Substitutions in a minibinder against a cyanobacterial phosphopantetheinyl transferase

The starting design is a 91-residue minibinder modeled against phosphopantetheine--protein transferase from Cyanophyceae.

Target: MSLDTKLASDEIKGLGIDLAYIPWMTKLVEGYDRETLKLLFTAKEIDCCQSSSYPHRDFTVCFATKEAVAKAFGTGITEDIEWNQIEAHLTQDKLTICLHGRANVLAKRATIYLWKARWWHWDEHVLVHALAI

Starting design: DRRSALRDAIEDFRLGQRDAVRRFFRALRRKGIDVSEFFSAFPKVNFGIDAEVKIVEVPDTDDPDDALFKVRFTFGGRYYVTFIFVFFFRI

The two are predicted to dock like this:
Amino acid sequence: MSLDTKLASDEIKGLGIDLAYIPWMTKLVEGYDRETLKLLFTAKEIDCCQSSSYPHRDFTVCFATKEAVAKAFGTGITEDIEWNQIEAHLTQDKLTICLHGRANVLAKRATIYLWKARWWHWDEHVLVHALAI
Amino acid sequence: DRRSALRDAIEDFRLGQRDAVRRFFRALRRKGIDVSEFFSAFPKVNFGIDAEVKIVEVPDTDDPDDALFKVRFTFGGRYYVTFIFVFFFRI
Repeated sequence: MSLDTKLASDEIKGLGIDLAYIPWMTKLVEGYDRETLKLLFTAKEIDCCQSSSYPHRDFTVCFATKEAVAKAFGTGITEDIEWNQIEAHLTQDKLTICLHGRANVLAKRATIYLWKARWWHWDEHVLVHALAI
Repeated sequence: DRRSALRDAIEDFRLGQRDAVRRFFRALRRKGIDVSEFFSAFPKVNFGIDAEVKIVEVPDTDDPDDALFKVRFTFGGRYYVTFIFVFFFRI
């Protein structure tokens, strides 16, 4: 199925990019217990990342996804959204996005019906693109 | 409390993140890869969108480590803007 045949320019509501550095995320996730990390990540994100063959890369993808989604919404929205309301699912290199709570409400108000995400790992860096449709 | 401890850790992460982004661009330049060229492939490769991509440096900073890059995607006569170096989540 070709993405080009299903997208018109007026369907794109936003685009976000984030570039993140795995060693700094490693310091963060190794420095805190699960209950503290749950302020940033959902329980599902933590479980999936910790069971991964490259846990700290996957944590970095999850974090960069939250930033990319926030940028796709545009300015001034973070006061009503918690980090763990933007959940990344990374399975067999496929990245999907699930919004919860106020983040989901905001998406509906912004007429965003679908999120697409892609990610790259290069050297010690992760790059995430998020597309709001 | 837990929120304050995490806030401090995220601030430290963000400080290191600026340096990491500079290292990334430096590594691209060492390989002879232009930053604009690197990002210009993303809409097509990632989403199948035939879009023009431009990177525009935001002009109003005196600190080269604080320089911001707007990434502009033009698709179907519309354009979309995002930022590589700006962190949207506030603590």

The binder's first helix runs from the target's helices around L39 and W24 to its strands at L19 and W122. The second helix lies across the target's sheet near W120, L127 and H129. Binder strands meet target I12, L15 and I17, and the tail reaches target K71 and W83. All structures here are modeled, and every verdict on binding is a calculated prediction, not a measurement. Each design is compared with the working design, the best so far, and substitutions always refer to the binder.

The first substitution is F42->K, in the second helix, where the phenylalanine rests against target W120, L127 and H129. The calculation strongly disfavors it, and finds no reliable placement for the binder. A charged, flexible chain is probably a poor replacement for a ring on this largely nonpolar patch.

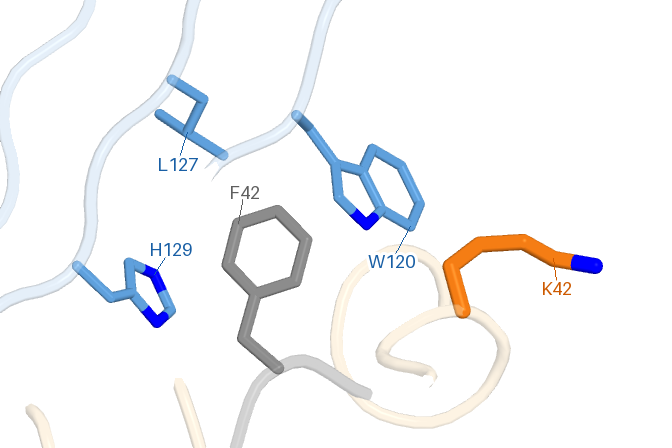
F42->K laid onto the earlier design's pose near target W120, L127 and H129, with the old side chain gray, the new one orange and target residues blue. Each close-up shows one of several predicted models, with close polar atoms joined by dashes; some don't hold up in repeat predictions, and the text doesn't count them.

Y80->N changes a third-strand tyrosine that touches target I12 and hydrogen-bonds to the backbone of target S9. This design ranks far lower, and its pose is uncertain. Asparagine can form hydrogen bonds, but likely lacks the reach and nonpolar surface to do both jobs.

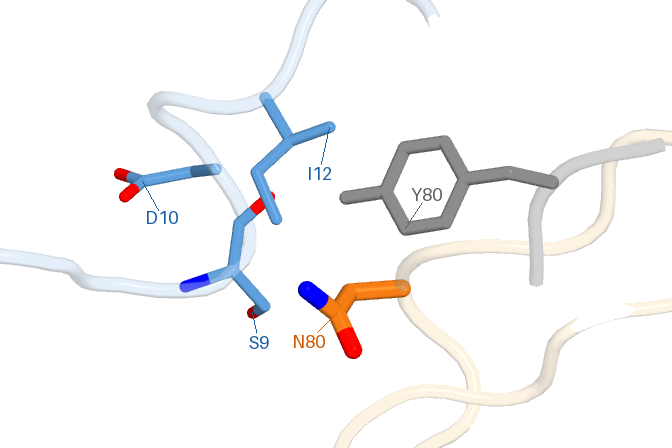
Y80->N laid onto the earlier design's pose, with target S9, D10 and I12.

A9->G removes a first-helix methyl group that sits against target Y32. The ranking is essentially unchanged, and alanine stays. Glycine makes a backbone hydrogen bond to the same tyrosine, so the methyl appears dispensable.

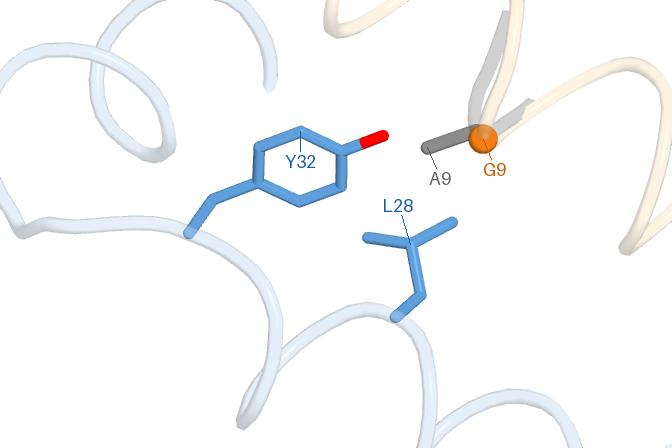
A9->G with target L28 and Y32.

In the tail loop, V86->T alters a residue whose backbone hydrogen-bonds to target K71. The calculation has no real preference, so valine is retained. Threonine keeps the bond, as expected for a main-chain contact. The salt bridges from binder R3 to target E82 and binder R14 to target E67 disappear without evident net cost.

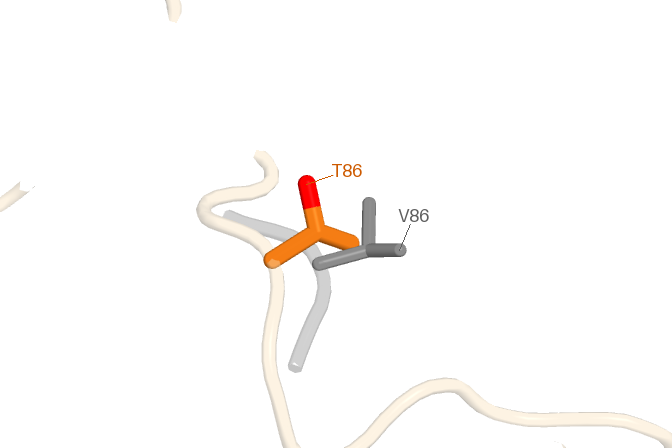
V86->T, with no target residue near enough to draw.

R3->E reverses a charge at the start of the first helix, where arginine touches target L39 and pairs with target E82. The design ranks lower, with no dependable pose. Since the previous design tolerates losing that salt bridge, repulsion between the two glutamates may matter more than the missing bond.

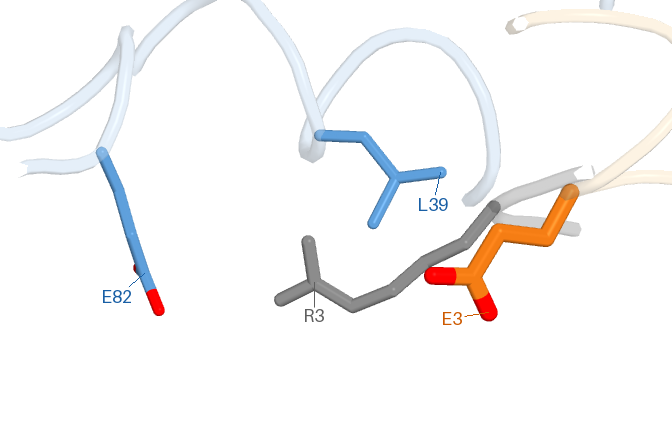
R3->E with target L39 and E82.

P43->F replaces a second-helix proline that makes no consistent contact with the target. It is favored by the calculation and joins the working design. The new ring reaches target L15 and L131, while binder F38, F39 and F42 pick up contacts with target L127, I17 and W119, respectively. Covering unused hydrophobic surface is a likely reason, and removing a helical proline may also help.

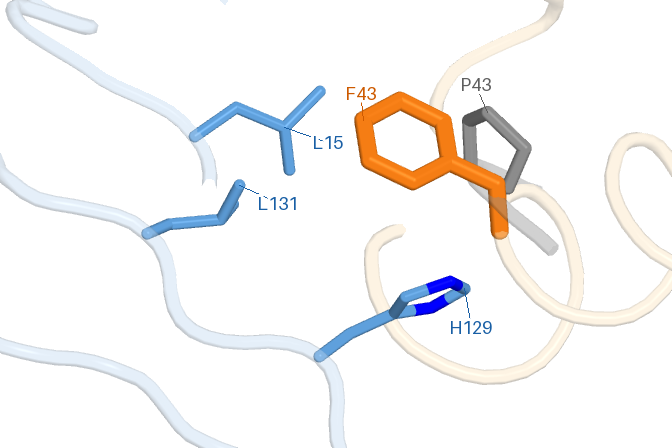
P43->F with target L15, H129 and L131.

Next door, F42->G deletes a side chain that now touches target R118, W119, W120, L127 and H129. The result ranks far lower. Glycine only grazes target H129, and the first helix loses some contacts with target W120, W122 and H125. The deletion probably leaves a hollow in the interface and makes the helix less stable.

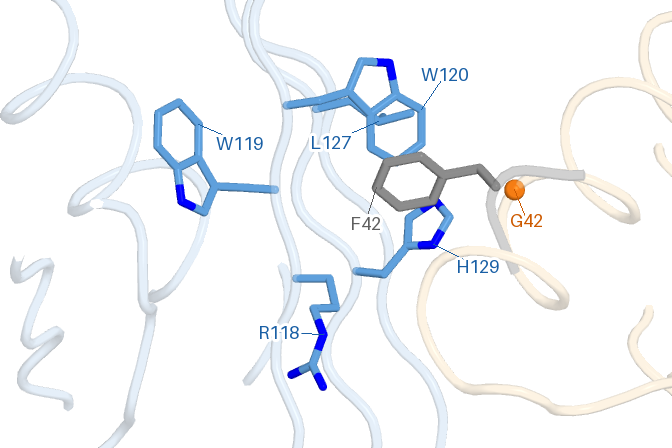
F42->G with target R118, W119, W120, L127 and H129.

F42->K returns, this time with F43 present, replacing the ring that spans the same stretch of target sheet. The calculation disfavors it, though less severely than before. Lysine keeps contact only with target W120. Taken with glycine, this suggests that the position needs broad nonpolar coverage, which length alone does not supply.

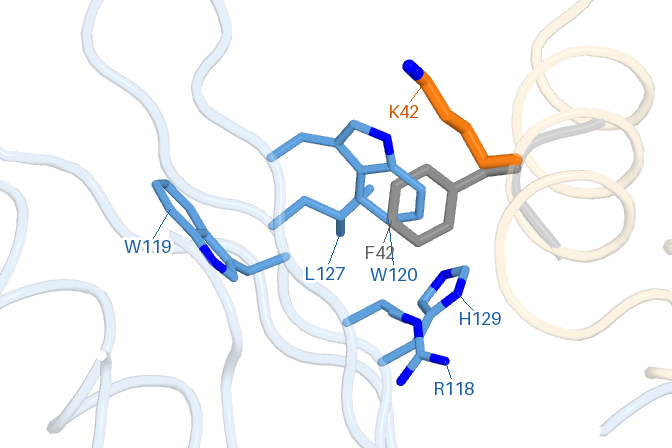
F42->K with target R118, W119, W120, L127 and H129.

R2->N shortens a first-helix residue that forms a salt bridge with target D33 and both touches and hydrogen-bonds to target T36. It ranks below the working design. Asparagine preserves the interactions with T36 but not the salt bridge, so the positive charge is probably useful beside this acidic loop residue.

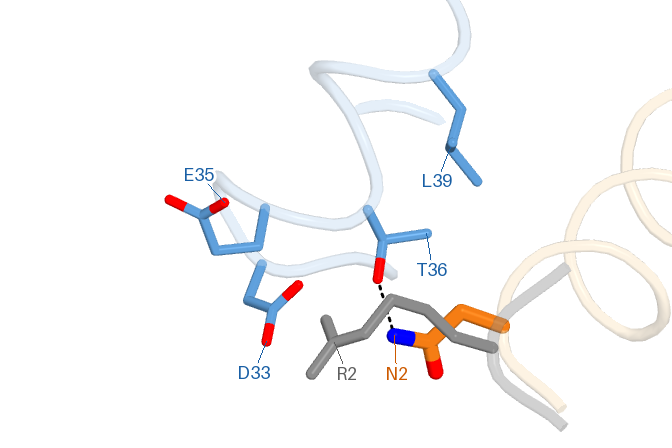
R2->N with target D33, E35, T36 and L39.

On the second strand, F75->S replaces a ring lying against target S9 and I12. This substitution is disfavored. Serine hardly reaches I12, and a new salt bridge between binder R78 and target E11 apparently cannot make up for the lost nonpolar cover.

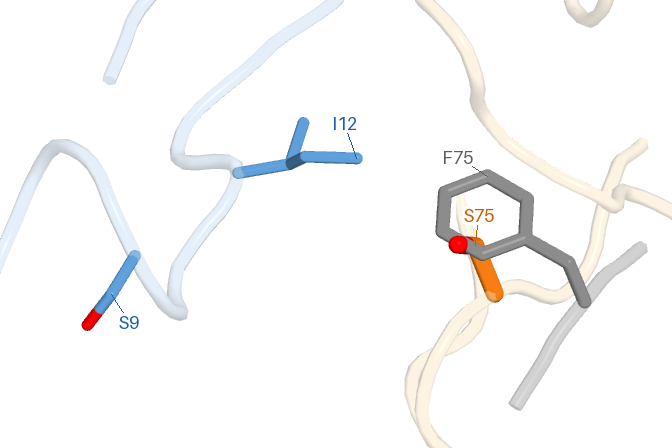
F75->S with target S9 and I12.

V81->A trims a third-strand residue that only brushes target L15. The design ranks lower. Alanine is just as marginal, so direct contact does not explain the result. Valine suits strands better and may brace the binder's sheet, which would fit binder V71 and F39 both losing contact with target I17.

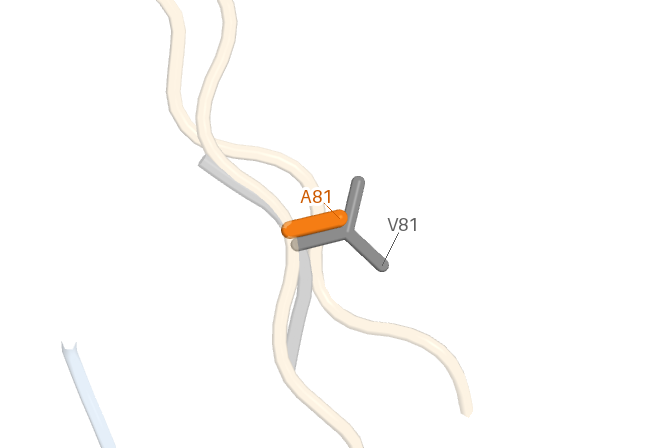
V81->A, with no target residue near enough to draw.

K31->F places a ring late in the first helix, where lysine lies against target W122. The calculation prefers the lysine. Phenylalanine makes no lasting target contact, and binder A27 also loses touch with W122. The rigid ring may be unable to settle where the flexible chain does.

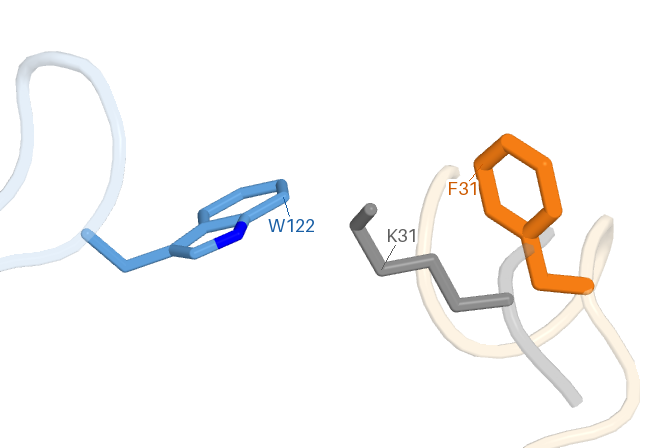
K31->F with target W122.

A27->V enlarges another first-helix residue touching target W122. The two designs rank about level, and alanine remains. Valine meets the same tryptophan and nothing more, so the extra bulk seems tolerated but unproductive.

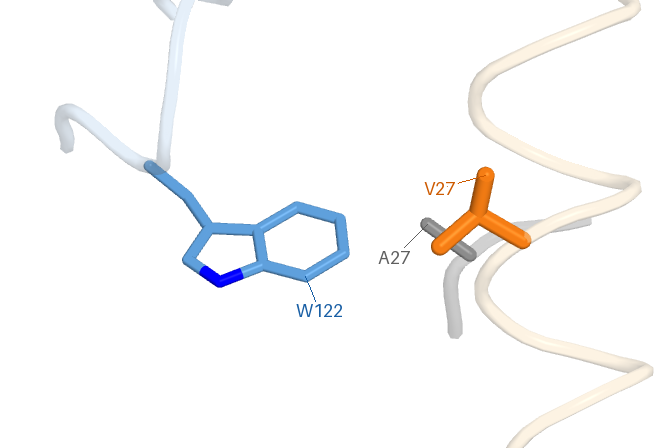
A27->V with target W122.

F39->W enlarges a second-helix ring that contacts target I17, L127 and H129. It is strongly disfavored by the calculation. Tryptophan keeps L127 and H129 but loses I17, and hydrogen bonds from the first helix to target Y21 and H125 vanish. The indole may be too large for this space, shifting the neighboring structure.

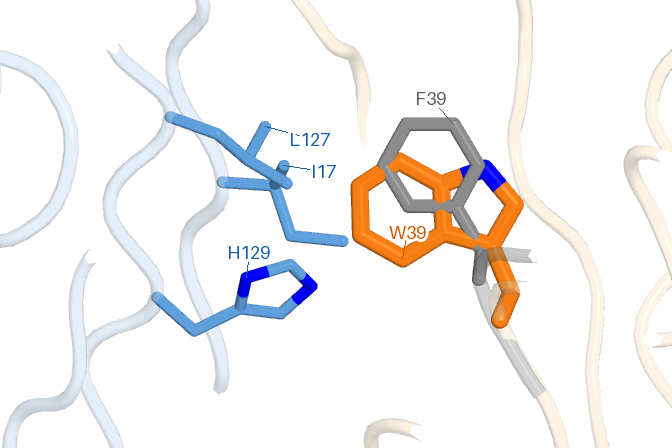
F39->W with target I17, L127 and H129.

F73->V shrinks a second-strand residue that touches target L15 and I17. The ranking barely moves, and the working design stands. Valine holds L15 and gives up I17, suggesting that the phenyl ring adds little over a smaller hydrophobic group.

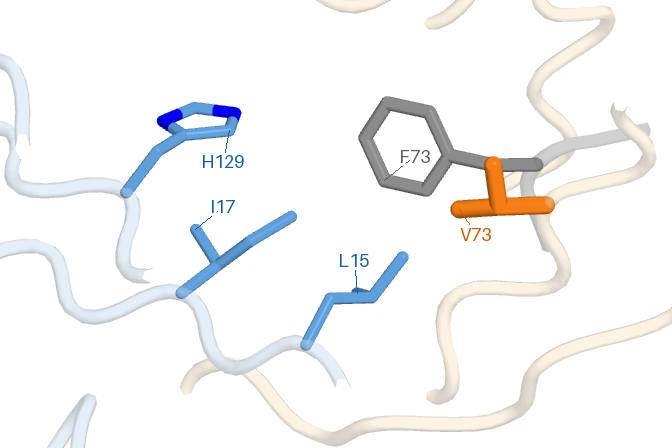
F73->V with target L15, I17 and H129.

F73->Y adds a hydroxyl to that same ring beside target L15 and I17. This design ranks higher and becomes the working design, carrying P43->F/F73->Y. Tyrosine keeps L15 and hydrogen-bonds to target H129, while binder I84 gains contact with I17. Both valine and tyrosine give up I17, so the new hydrogen bond is the likeliest source of the advantage.

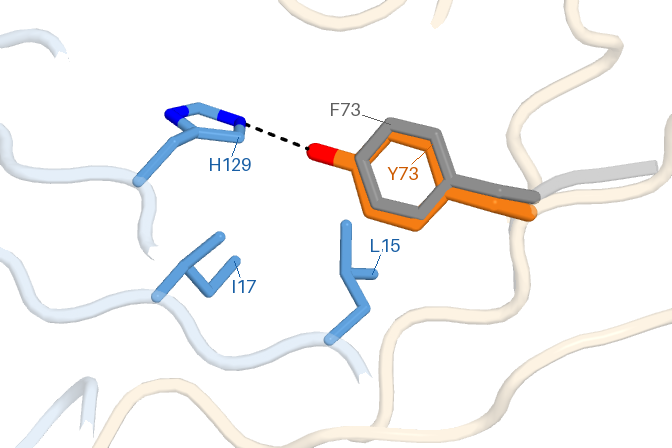
F73->Y with target L15, I17 and H129.

V21->L lengthens a first-helix side chain resting on target L19. The calculation disfavors the change. Leucine still touches L19, while binder T82 loses its hydrogen bond to the backbone of target L15. Crowding is possible, but the local contacts offer no clear explanation.

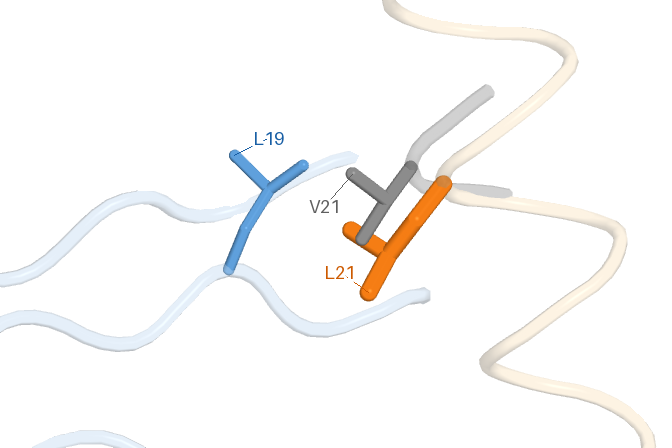
V21->L with target L19.

G16->W puts a large side chain in the middle of the first helix, where glycine just skims target W24. It ranks higher and is carried forward. The indole contacts target Y21, P23, W24 and K27, although binder Q17 loses its contacts with target A20 and the Y21 backbone. Filling this open aromatic and aliphatic surface probably outweighs those losses, and replacing glycine may steady the helix.

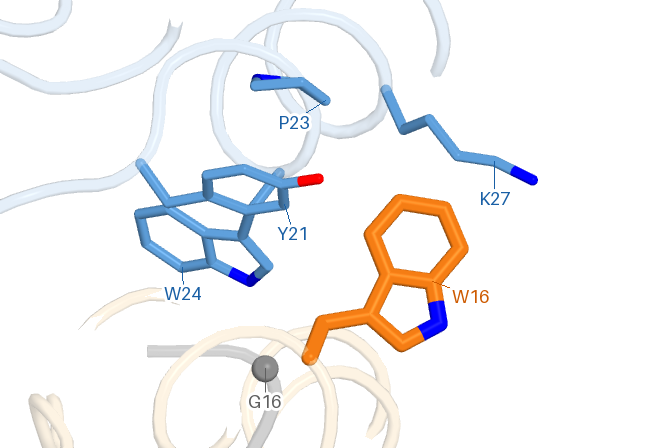
G16->W with target Y21, P23, W24 and K27.

The best design overall is P43->F/F73->Y/G16->W. It ranks far higher than the starting design, and its interface is predicted with confidence.

Final design: DRRSALRDAIEDFRLWQRDAVRRFFRALRRKGIDVSEFFSAFFKVNFGIDAEVKIVEVPDTDDPDDALFKVRYTFGGRYYVTFIFVFFFRI

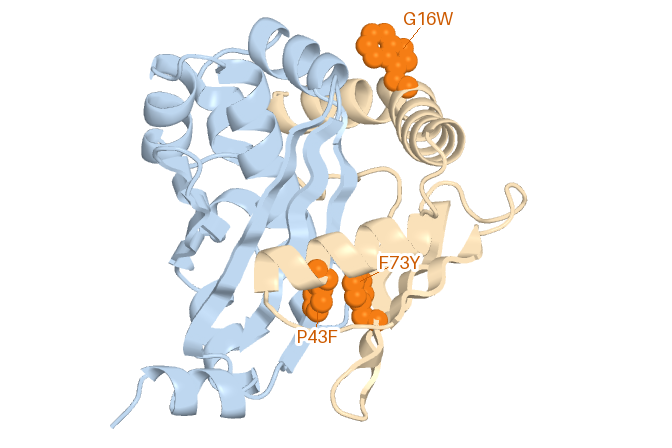
The final complex, with the target pale blue, the binder pale orange and the side chains changed from the start as orange spheres.

For this target, the predictions favor broad aromatic coverage of the sheet. Binder F42 covers target W120, L127 and H129, F39 reaches target I17, and F43 extends the patch to target L15 and L131. They also favor tyrosine at binder position 73, offering a hydroxyl to target H129, and tryptophan at 16, against target Y21, P23, W24 and K27. At the edges, the preferred binder residues are F75 and Y80 over target I12, and R2 and R3 near the target's acidic D33 and E82.

The predictions argue against lysine or glycine at binder position 42, small polar residues at 75 or 80, and removing the charge at 2 or reversing it at 3. Added bulk is not favored everywhere: tryptophan at 39, leucine at 21 and phenylalanine at 31 all rank lower. Valine is preferred to alanine at 81 despite minimal target contact, while positions 9, 27 and 86 tolerate the modest changes tried. Large rings fare best where they replace a residue that leaves nearby target surface uncovered.